# Minibinder design against a DUF2867 domain-containing protein

The target is a DUF2867 domain-containing protein from Actinomycetota.

Target sequence: MTVVRTHDIPAPARALSSLDTIDYADHFTLATDAEATAEQWARAMFGNVPSPGEILIWRFILGLRLHQGRSPNTVAGWHIGARGDDWIRLEAQSWFLSGNLVVHAMAGRVSLWTFLHYDGPVGQHAWPPLSTIHRGLVPGVLRKAAARIRRRPR

Starting binder: SDEEESEELFRKIAEELERLRGNPPYFFMFFLALAGIVESERDLERLRELYEFFSPEEKREFLRFARRLLSDPEGEEVLRFVEDILRRIEA

Computed backbone of the complex, before any changes:
Amino acid sequence: MTVVRTHDIPAPARALSSLDTIDYADHFTLATDAEATAEQWARAMFGNVPSPGEILIWRFILGLRLHQGRSPNTVAGWHIGARGDDWIRLEAQSWFLSGNLVVHAMAGRVSLWTFLHYDGPVGQHAWPPLSTIHRGLVPGVLRKAAARIRRRPR
Amino acid sequence: SDEEESEELFRKIAEELERLRGNPPYFFMFFLALAGIVESERDLERLRELYEFFSPEEKREFLRFARRLLSDPEGEEVLRFVEDILRRIEA
Repeated sequence: MTVVRTHDIPAPARALSSLDTIDYADHFTLATDAEATAEQWARAMFGNVPSPGEILIWRFILGLRLHQGRSPNTVAGWHIGARGDDWIRLEAQSWFLSGNLVVHAMAGRVSLWTFLHYDGPVGQHAWPPLSTIHRGLVPGVLRKAAARIRRRPR
Repeated sequence: SDEEESEELFRKIAEELERLRGNPPYFFMFFLALAGIVESERDLERLRELYEFFSPEEKREFLRFARRLLSDPEGEEVLRFVEDILRRIEA
């Protein structure tokens, strides 16, 4: 299931979010034999620094405050807010959205949760159309990440 | 297949864009986001098809919207990226 109603978020997944209130959630899983840490998966999905397209959408359209440049504390400009043994949470905020990207790397699969909180009516109206684009792109993002991980010899 | 998924996504995107036409800020926001995800010649061709249905006034208003949104020094590289995309779909 790609879009998850907020009341249907499994308790383990809900516990991985930093948001007090979740207004939107979706979840994607890819079956794969590619092996990497959750952080390596996140960097394969999104890059070490944001691309021009990511800057356009995340920073300028959504207003998210992104770190410039590569850092051990960021992935594609998103702050690393927490880590566990097999997961990583990325965090970013704007004046009308707060967001989490949670990557979970498990044996035989990788998954991505997106959690958003709307901080006002702009988020409530802007995100629904953009979510159509987001959900259309995520399967490719996961597959490309797996291909990037597999291309590196042992 | 990747091609079938891509064509289905494009149909959904075209429908959403047309739904937004009556609300210019969100219409321009959405089209600008589409420019940001162009990766292939096929993506560019799809974007060109959507842009061909803009009126001349919509094209002028869109460019004004994009330039204003990206006017910060941090937006300079992104604006060049967007302007390159626009030149390619006008050609």

All structures and effects described here were computed, and none was measured.

## Step 1: E16->Y, M29->I, L69->M

In the starting binder, the first baseline, E16 rested on target P129, M29 on I61, A126 and L130, and L69 on F60. The modelled interface after these mutations was plausibly far less stable. Y16 added target T132 and M69 added I61, but I29 kept only I61, and binder Y26 left H125 and A126. The shorter, branched isoleucine may have lacked methionine's reach.

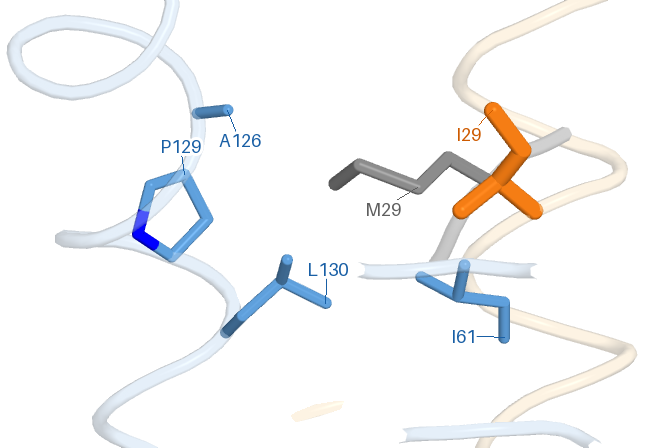
M29->I beside target I61, A126, P129 and L130, with the old side chain gray, the new one orange and target residues blue. The close-ups each come from a single predicted structure, whose polar contacts are dashed; the text goes by what most predictions agree on, which may be fewer bonds.

## Step 2: G36->L, L69->M

Binder G36, in helix 2, grazed target G53 and L56, while L69 lay against F60. Predicted binding with this pair worsened sharply. No reliable pose emerged, leaving no contacts to interpret. Leucine may have crowded a spot where glycine let the helices approach closely.

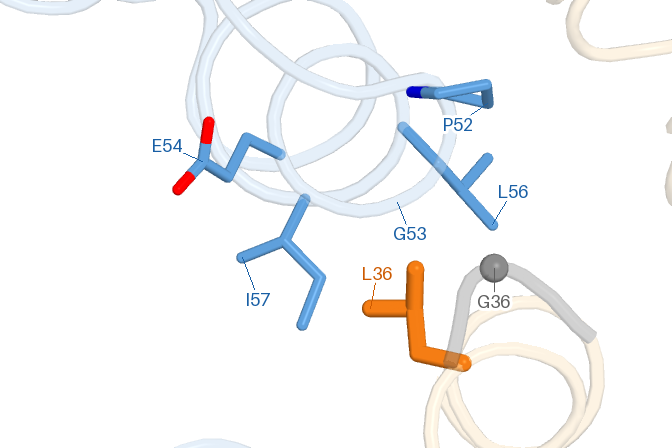
G36->L near target P52, G53, E54, L56 and I57.

## Step 3: I13->A, A35->F

Neither I13 in binder helix 1 nor A35 in helix 2 touched the target consistently. Following the mutations, predicted binding was enhanced, and this design became the baseline. A13 stayed clear, and F35 only brushed target L56. Binder L9, V78 and V82 gained target L137, F60 and L56 respectively, while A33 loosened from I57. The benefit may have been indirect, through resettling of the binder's helices.

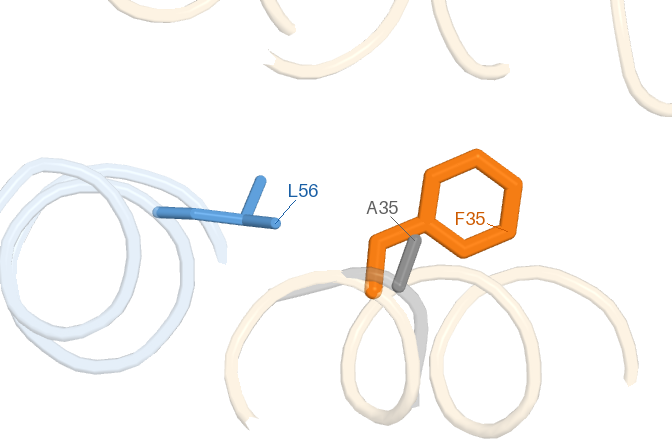
A35->F next to target L56.

## Step 4: E16->L, G36->A

Binder E16 lay on target P129, and G36 skimmed G53, L56 and I57. The modelled interface was plausibly about as stable as before, so the baseline stayed. L16 shifted to target T132, and A36 settled against G53 and I57, while binder I37 lost I133 and V78 lost F60. A methyl group apparently fitted at position 36, with gains and losses perhaps cancelling.

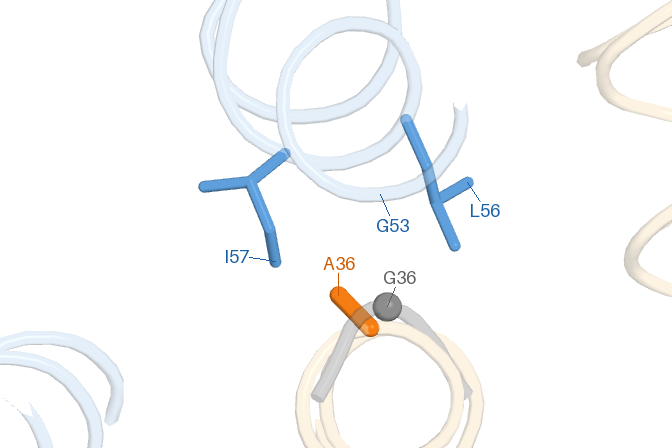
G36->A with target G53, L56 and I57.

## Step 5: L20->K, L69->P

Binder L20 touched target P129, and L69, in helix 4, covered F60. Predicted binding worsened greatly. K20 still reached P129, but P69 had no lasting contact, and binder L70 and D72 lost target L56 and F60 respectively. Proline lacks the backbone hydrogen a helix needs, so it may have distorted this stretch.

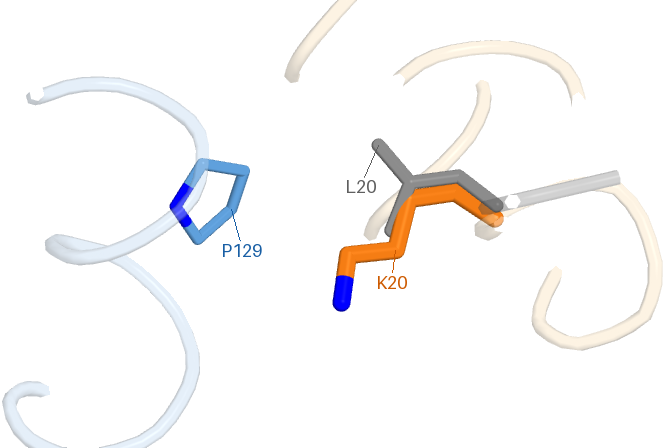
L20->K beside target P129.

## Step 6: L9->R, A33->K

Binder L9 sat against target I133, G136 and L137, and A33 lightly touched I57, I61, L130 and I133. Following the mutations, predicted binding was greatly reduced. The complex had no dependable pose. Both mutations put long, charged side chains against a nonpolar surface, where poor fit or the cost of shedding water could have been responsible.

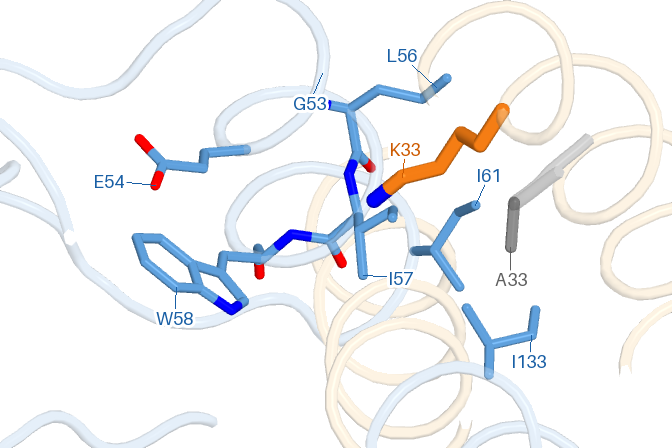
A33->K, with the variant laid onto the earlier design's pose, near target G53, E54, L56, I57, W58, I61 and I133.

## Step 7: E3->D, Y26->F, S40->N

Y26, in binder helix 2, leaned on target H125 and A126, whereas E3 in helix 1 and S40 in a loop had no regular partner. The modelled interface was plausibly more stable, and all three mutations joined the baseline. F26 kept both contacts, D3 and N40 made none, and binder D72 and V78 left target F60. Dropping the hydroxyl may have suited the ring's surroundings, but the contacts did not explain the gain.

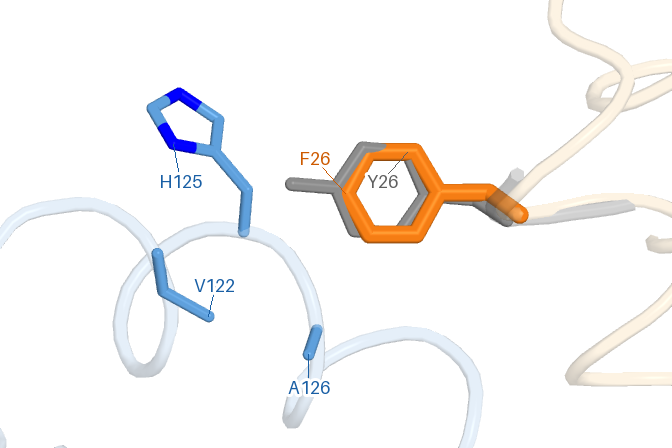
Y26->F alongside target V122, H125 and A126.

## Step 8: R19->V, L70->W

Binder R19 had no consistent target contact, while L70 in helix 4 bridged target L56 and F60. Predicted binding with these mutations worsened. V19 remained uninvolved, W70 held only L56, and neighbouring L69 lost F60, although binder V78 regained it. The large indole may have fitted poorly where two leucines had shared the target's ring.

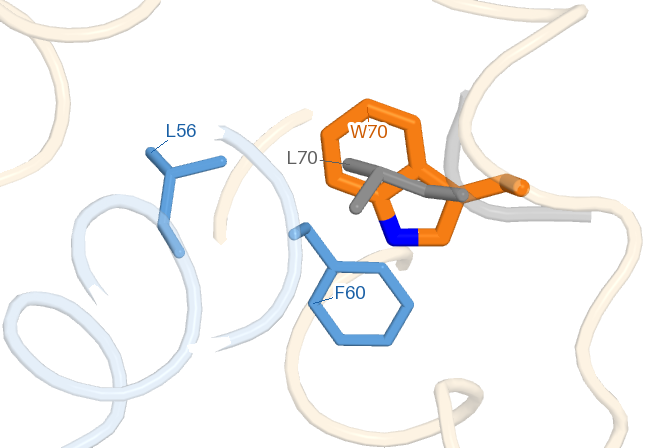
L70->W against target L56 and F60.

## Step 9: E16->Q, E39->D, L70->F

Binder E16 touched target P129, loop residue E39 formed a salt bridge with K144, and L70 met L56 and F60. Following the mutations, predicted binding was reduced. Yet D39 and F70 kept their partners, and Q16 added target T132. The contacts offered no explanation, though a shorter acid or a stiffer ring could have made the same pairings less comfortable.

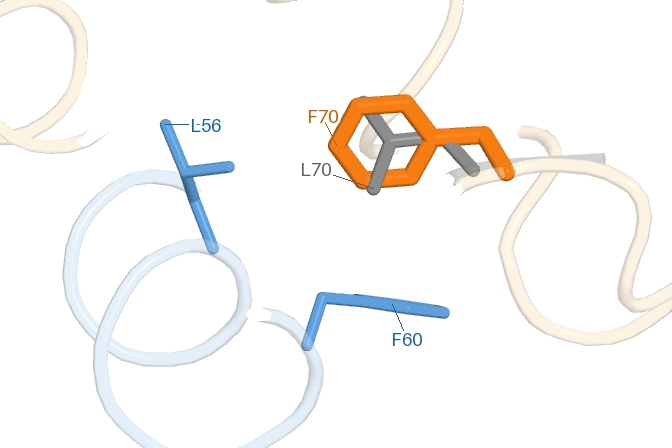
L70->F with target L56 and F60.

## Step 10: R19->M, L34->K, I37->L

Binder R19 stood clear of the target, while in helix 2 L34 touched target I133, and I37 both I133 and L137. The modelled interface was plausibly much less stable. M19 stayed clear and L37 kept both partners, but K34 lost I133. The salt bridge from binder E5 to target R143 also vanished, and F26 and M29 lost H125 and L130 respectively. A charge at nonpolar position 34 may have unsettled the helix's packing.

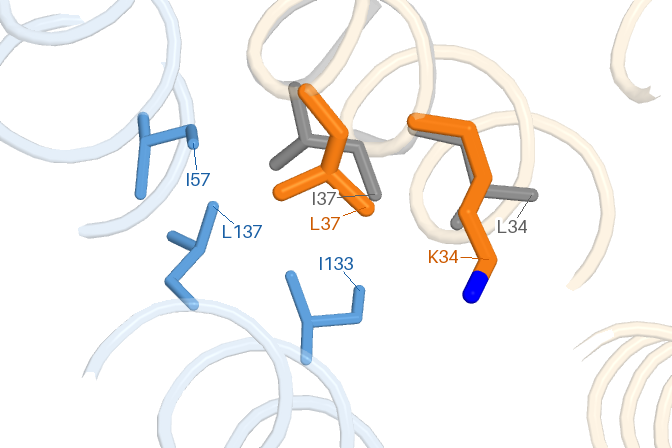
I37->L and L34->K near target I57, I133 and L137.

## Step 11: F26->L, A33->E

Binder F26 covered target H125 and A126, and A33 just reached I57, I61, L130 and I133. Predicted binding worsened. L26 kept only A126, and binder M29 lost L130. E33 pressed against all four of alanine's neighbours, but burying a carboxylate among hydrophobic side chains probably cost more than the closer contact returned.

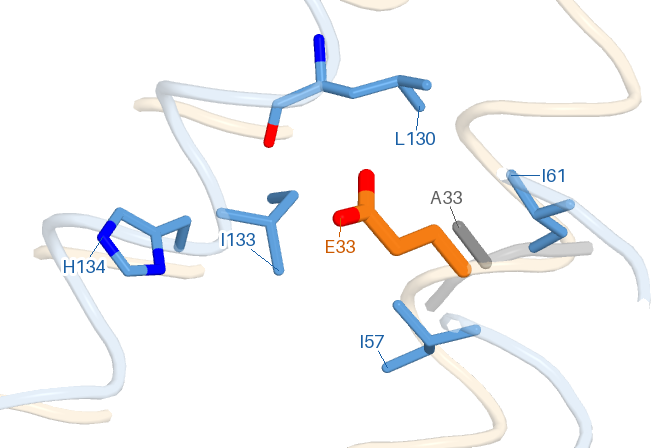
A33->E among target I57, I61, L130, I133 and H134.

## Step 12: G75->M, F81->L

In binder helix 5, G75 grazed target F60 and F81 rested on P52. Following the mutations, predicted binding was reduced. M75 spread over target I55, R59 and F60, and L81 retained P52, but binder L70 lost L56. Methionine may have displaced existing packing, or leucine may have covered the proline less well than a flat ring.

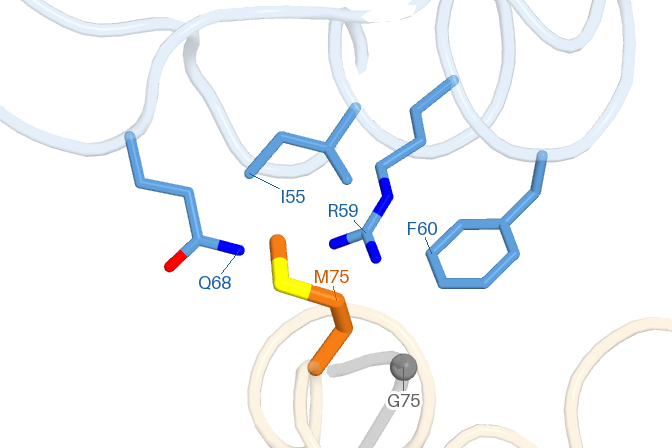
G75->M beside target I55, R59, F60 and Q68.

## Step 13: G36->L, I37->Y, L70->A

Binder G36 skimmed target G53, L56 and I57, I37 met I133 and L137, and L70 met L56 and F60. The modelled interface was plausibly far less stable. L36 reached target G53, I57 and L137, Y37 traded I133 for G136, and A70 lost both partners. Binder D2 and E5 lost their salt bridges to target R143. Added bulk on helix 2 may have shifted the binder, while alanine seemed too short to replace L70.

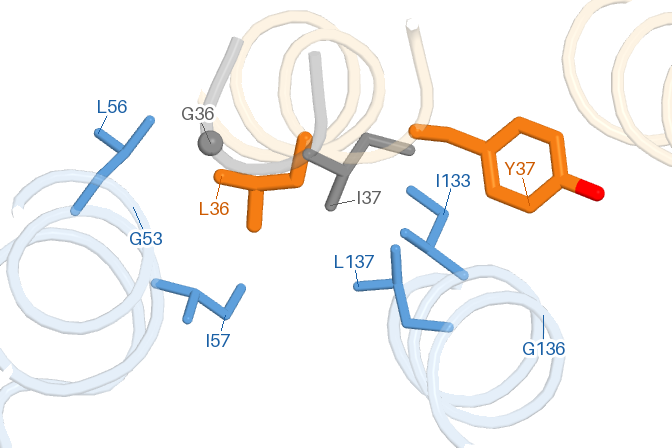
G36->L and I37->Y with target G53, L56, I57, I133, G136 and L137.

## Step 14: L9->F, A33->L

Binder L9 lay on target G136 and L137, and A33 lightly met I57, I61, L130 and I133. Predicted binding worsened sharply. As in step 6, no trustworthy pose was found. These replacements were uncharged, which suggested that size or shape also mattered at one or both positions.

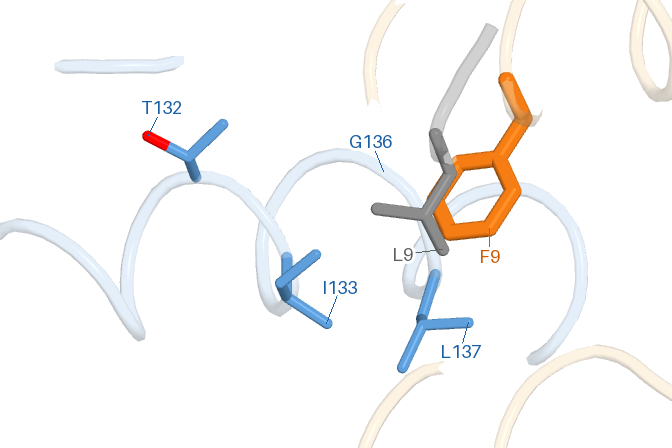
L9->F near target T132, I133, G136 and L137.

## Step 15: V78->F, V82->Y

In binder helix 5, V78 touched target I55 and L56, and V82 touched L56. Following the mutations, predicted binding was reduced. F78 added target P52 and F60, but Y82 made no stable contact, and binder L69 and L70 lost F60 and L56 respectively. The larger rings may have pushed helix 4 away from its patch.

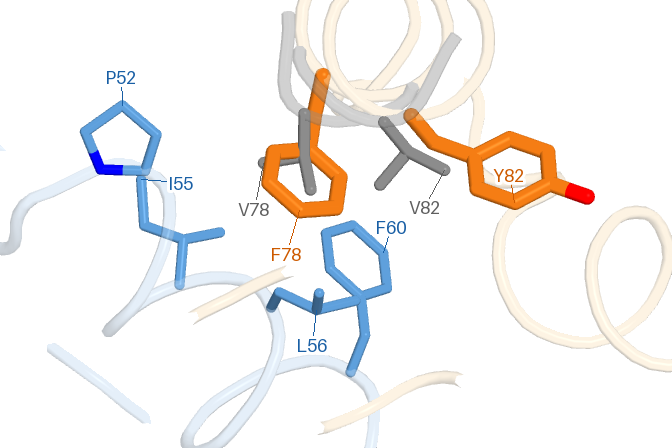
V78->F and V82->Y beside target P52, I55, L56 and F60.

## The resulting design

The best design came from step 7 and carried E3->D, I13->A, Y26->F, A35->F and S40->N. Its interface was modelled with confidence, and its predicted binding was far better than the starting binder's.

Final binder: SDDEESEELFRKAAEELERLRGNPPFFFMFFLALFGIVENERDLERLRELYEFFSPEEKREFLRFARRLLSDPEGEEVLRFVEDILRRIEA

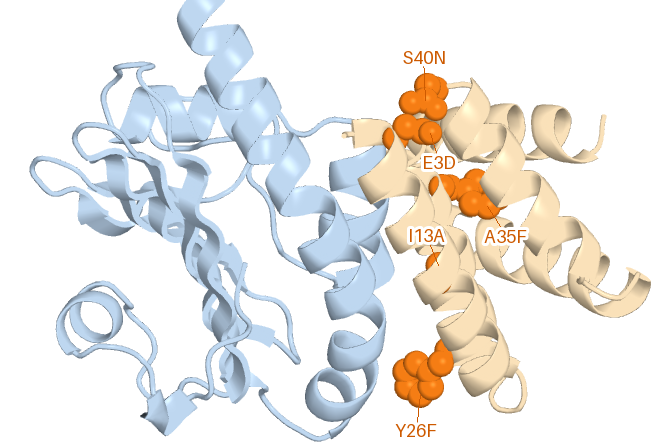
The whole final complex, with the target pale blue, the binder pale orange and side chains that differ from the start as orange spheres.

## What the target wants from a binder

Every step combined mutations, so preferences at single positions remain inferences. The predictions favored nonpolar side chains of matched size over two helical patches of the target. Toward target H125 to L137, these were binder L9, aromatic F26 and F30, flexible M29, and aliphatic L34 and I37. Toward target P52 to I61, they were binder L32, L69, L70, V78, F81 and V82, with M29 spanning both patches. Position 33 appeared to need a small residue, and position 36 glycine or alanine.

Acidic residues suited the rim, where binder D2 and E5 paired with target R143, E39 with K144, and E74 with R59, alongside a hydrogen bond to Q68.

The predictions argued against charge at binder positions 9, 33 and 34, proline at 69, alanine at 70, and extra bulk at 9, 33, 36, 70, 75, 78 and 82. Larger side chains often gained contacts while their neighbours lost them, and both predicted improvements came from mutations that added little or no direct contact of their own.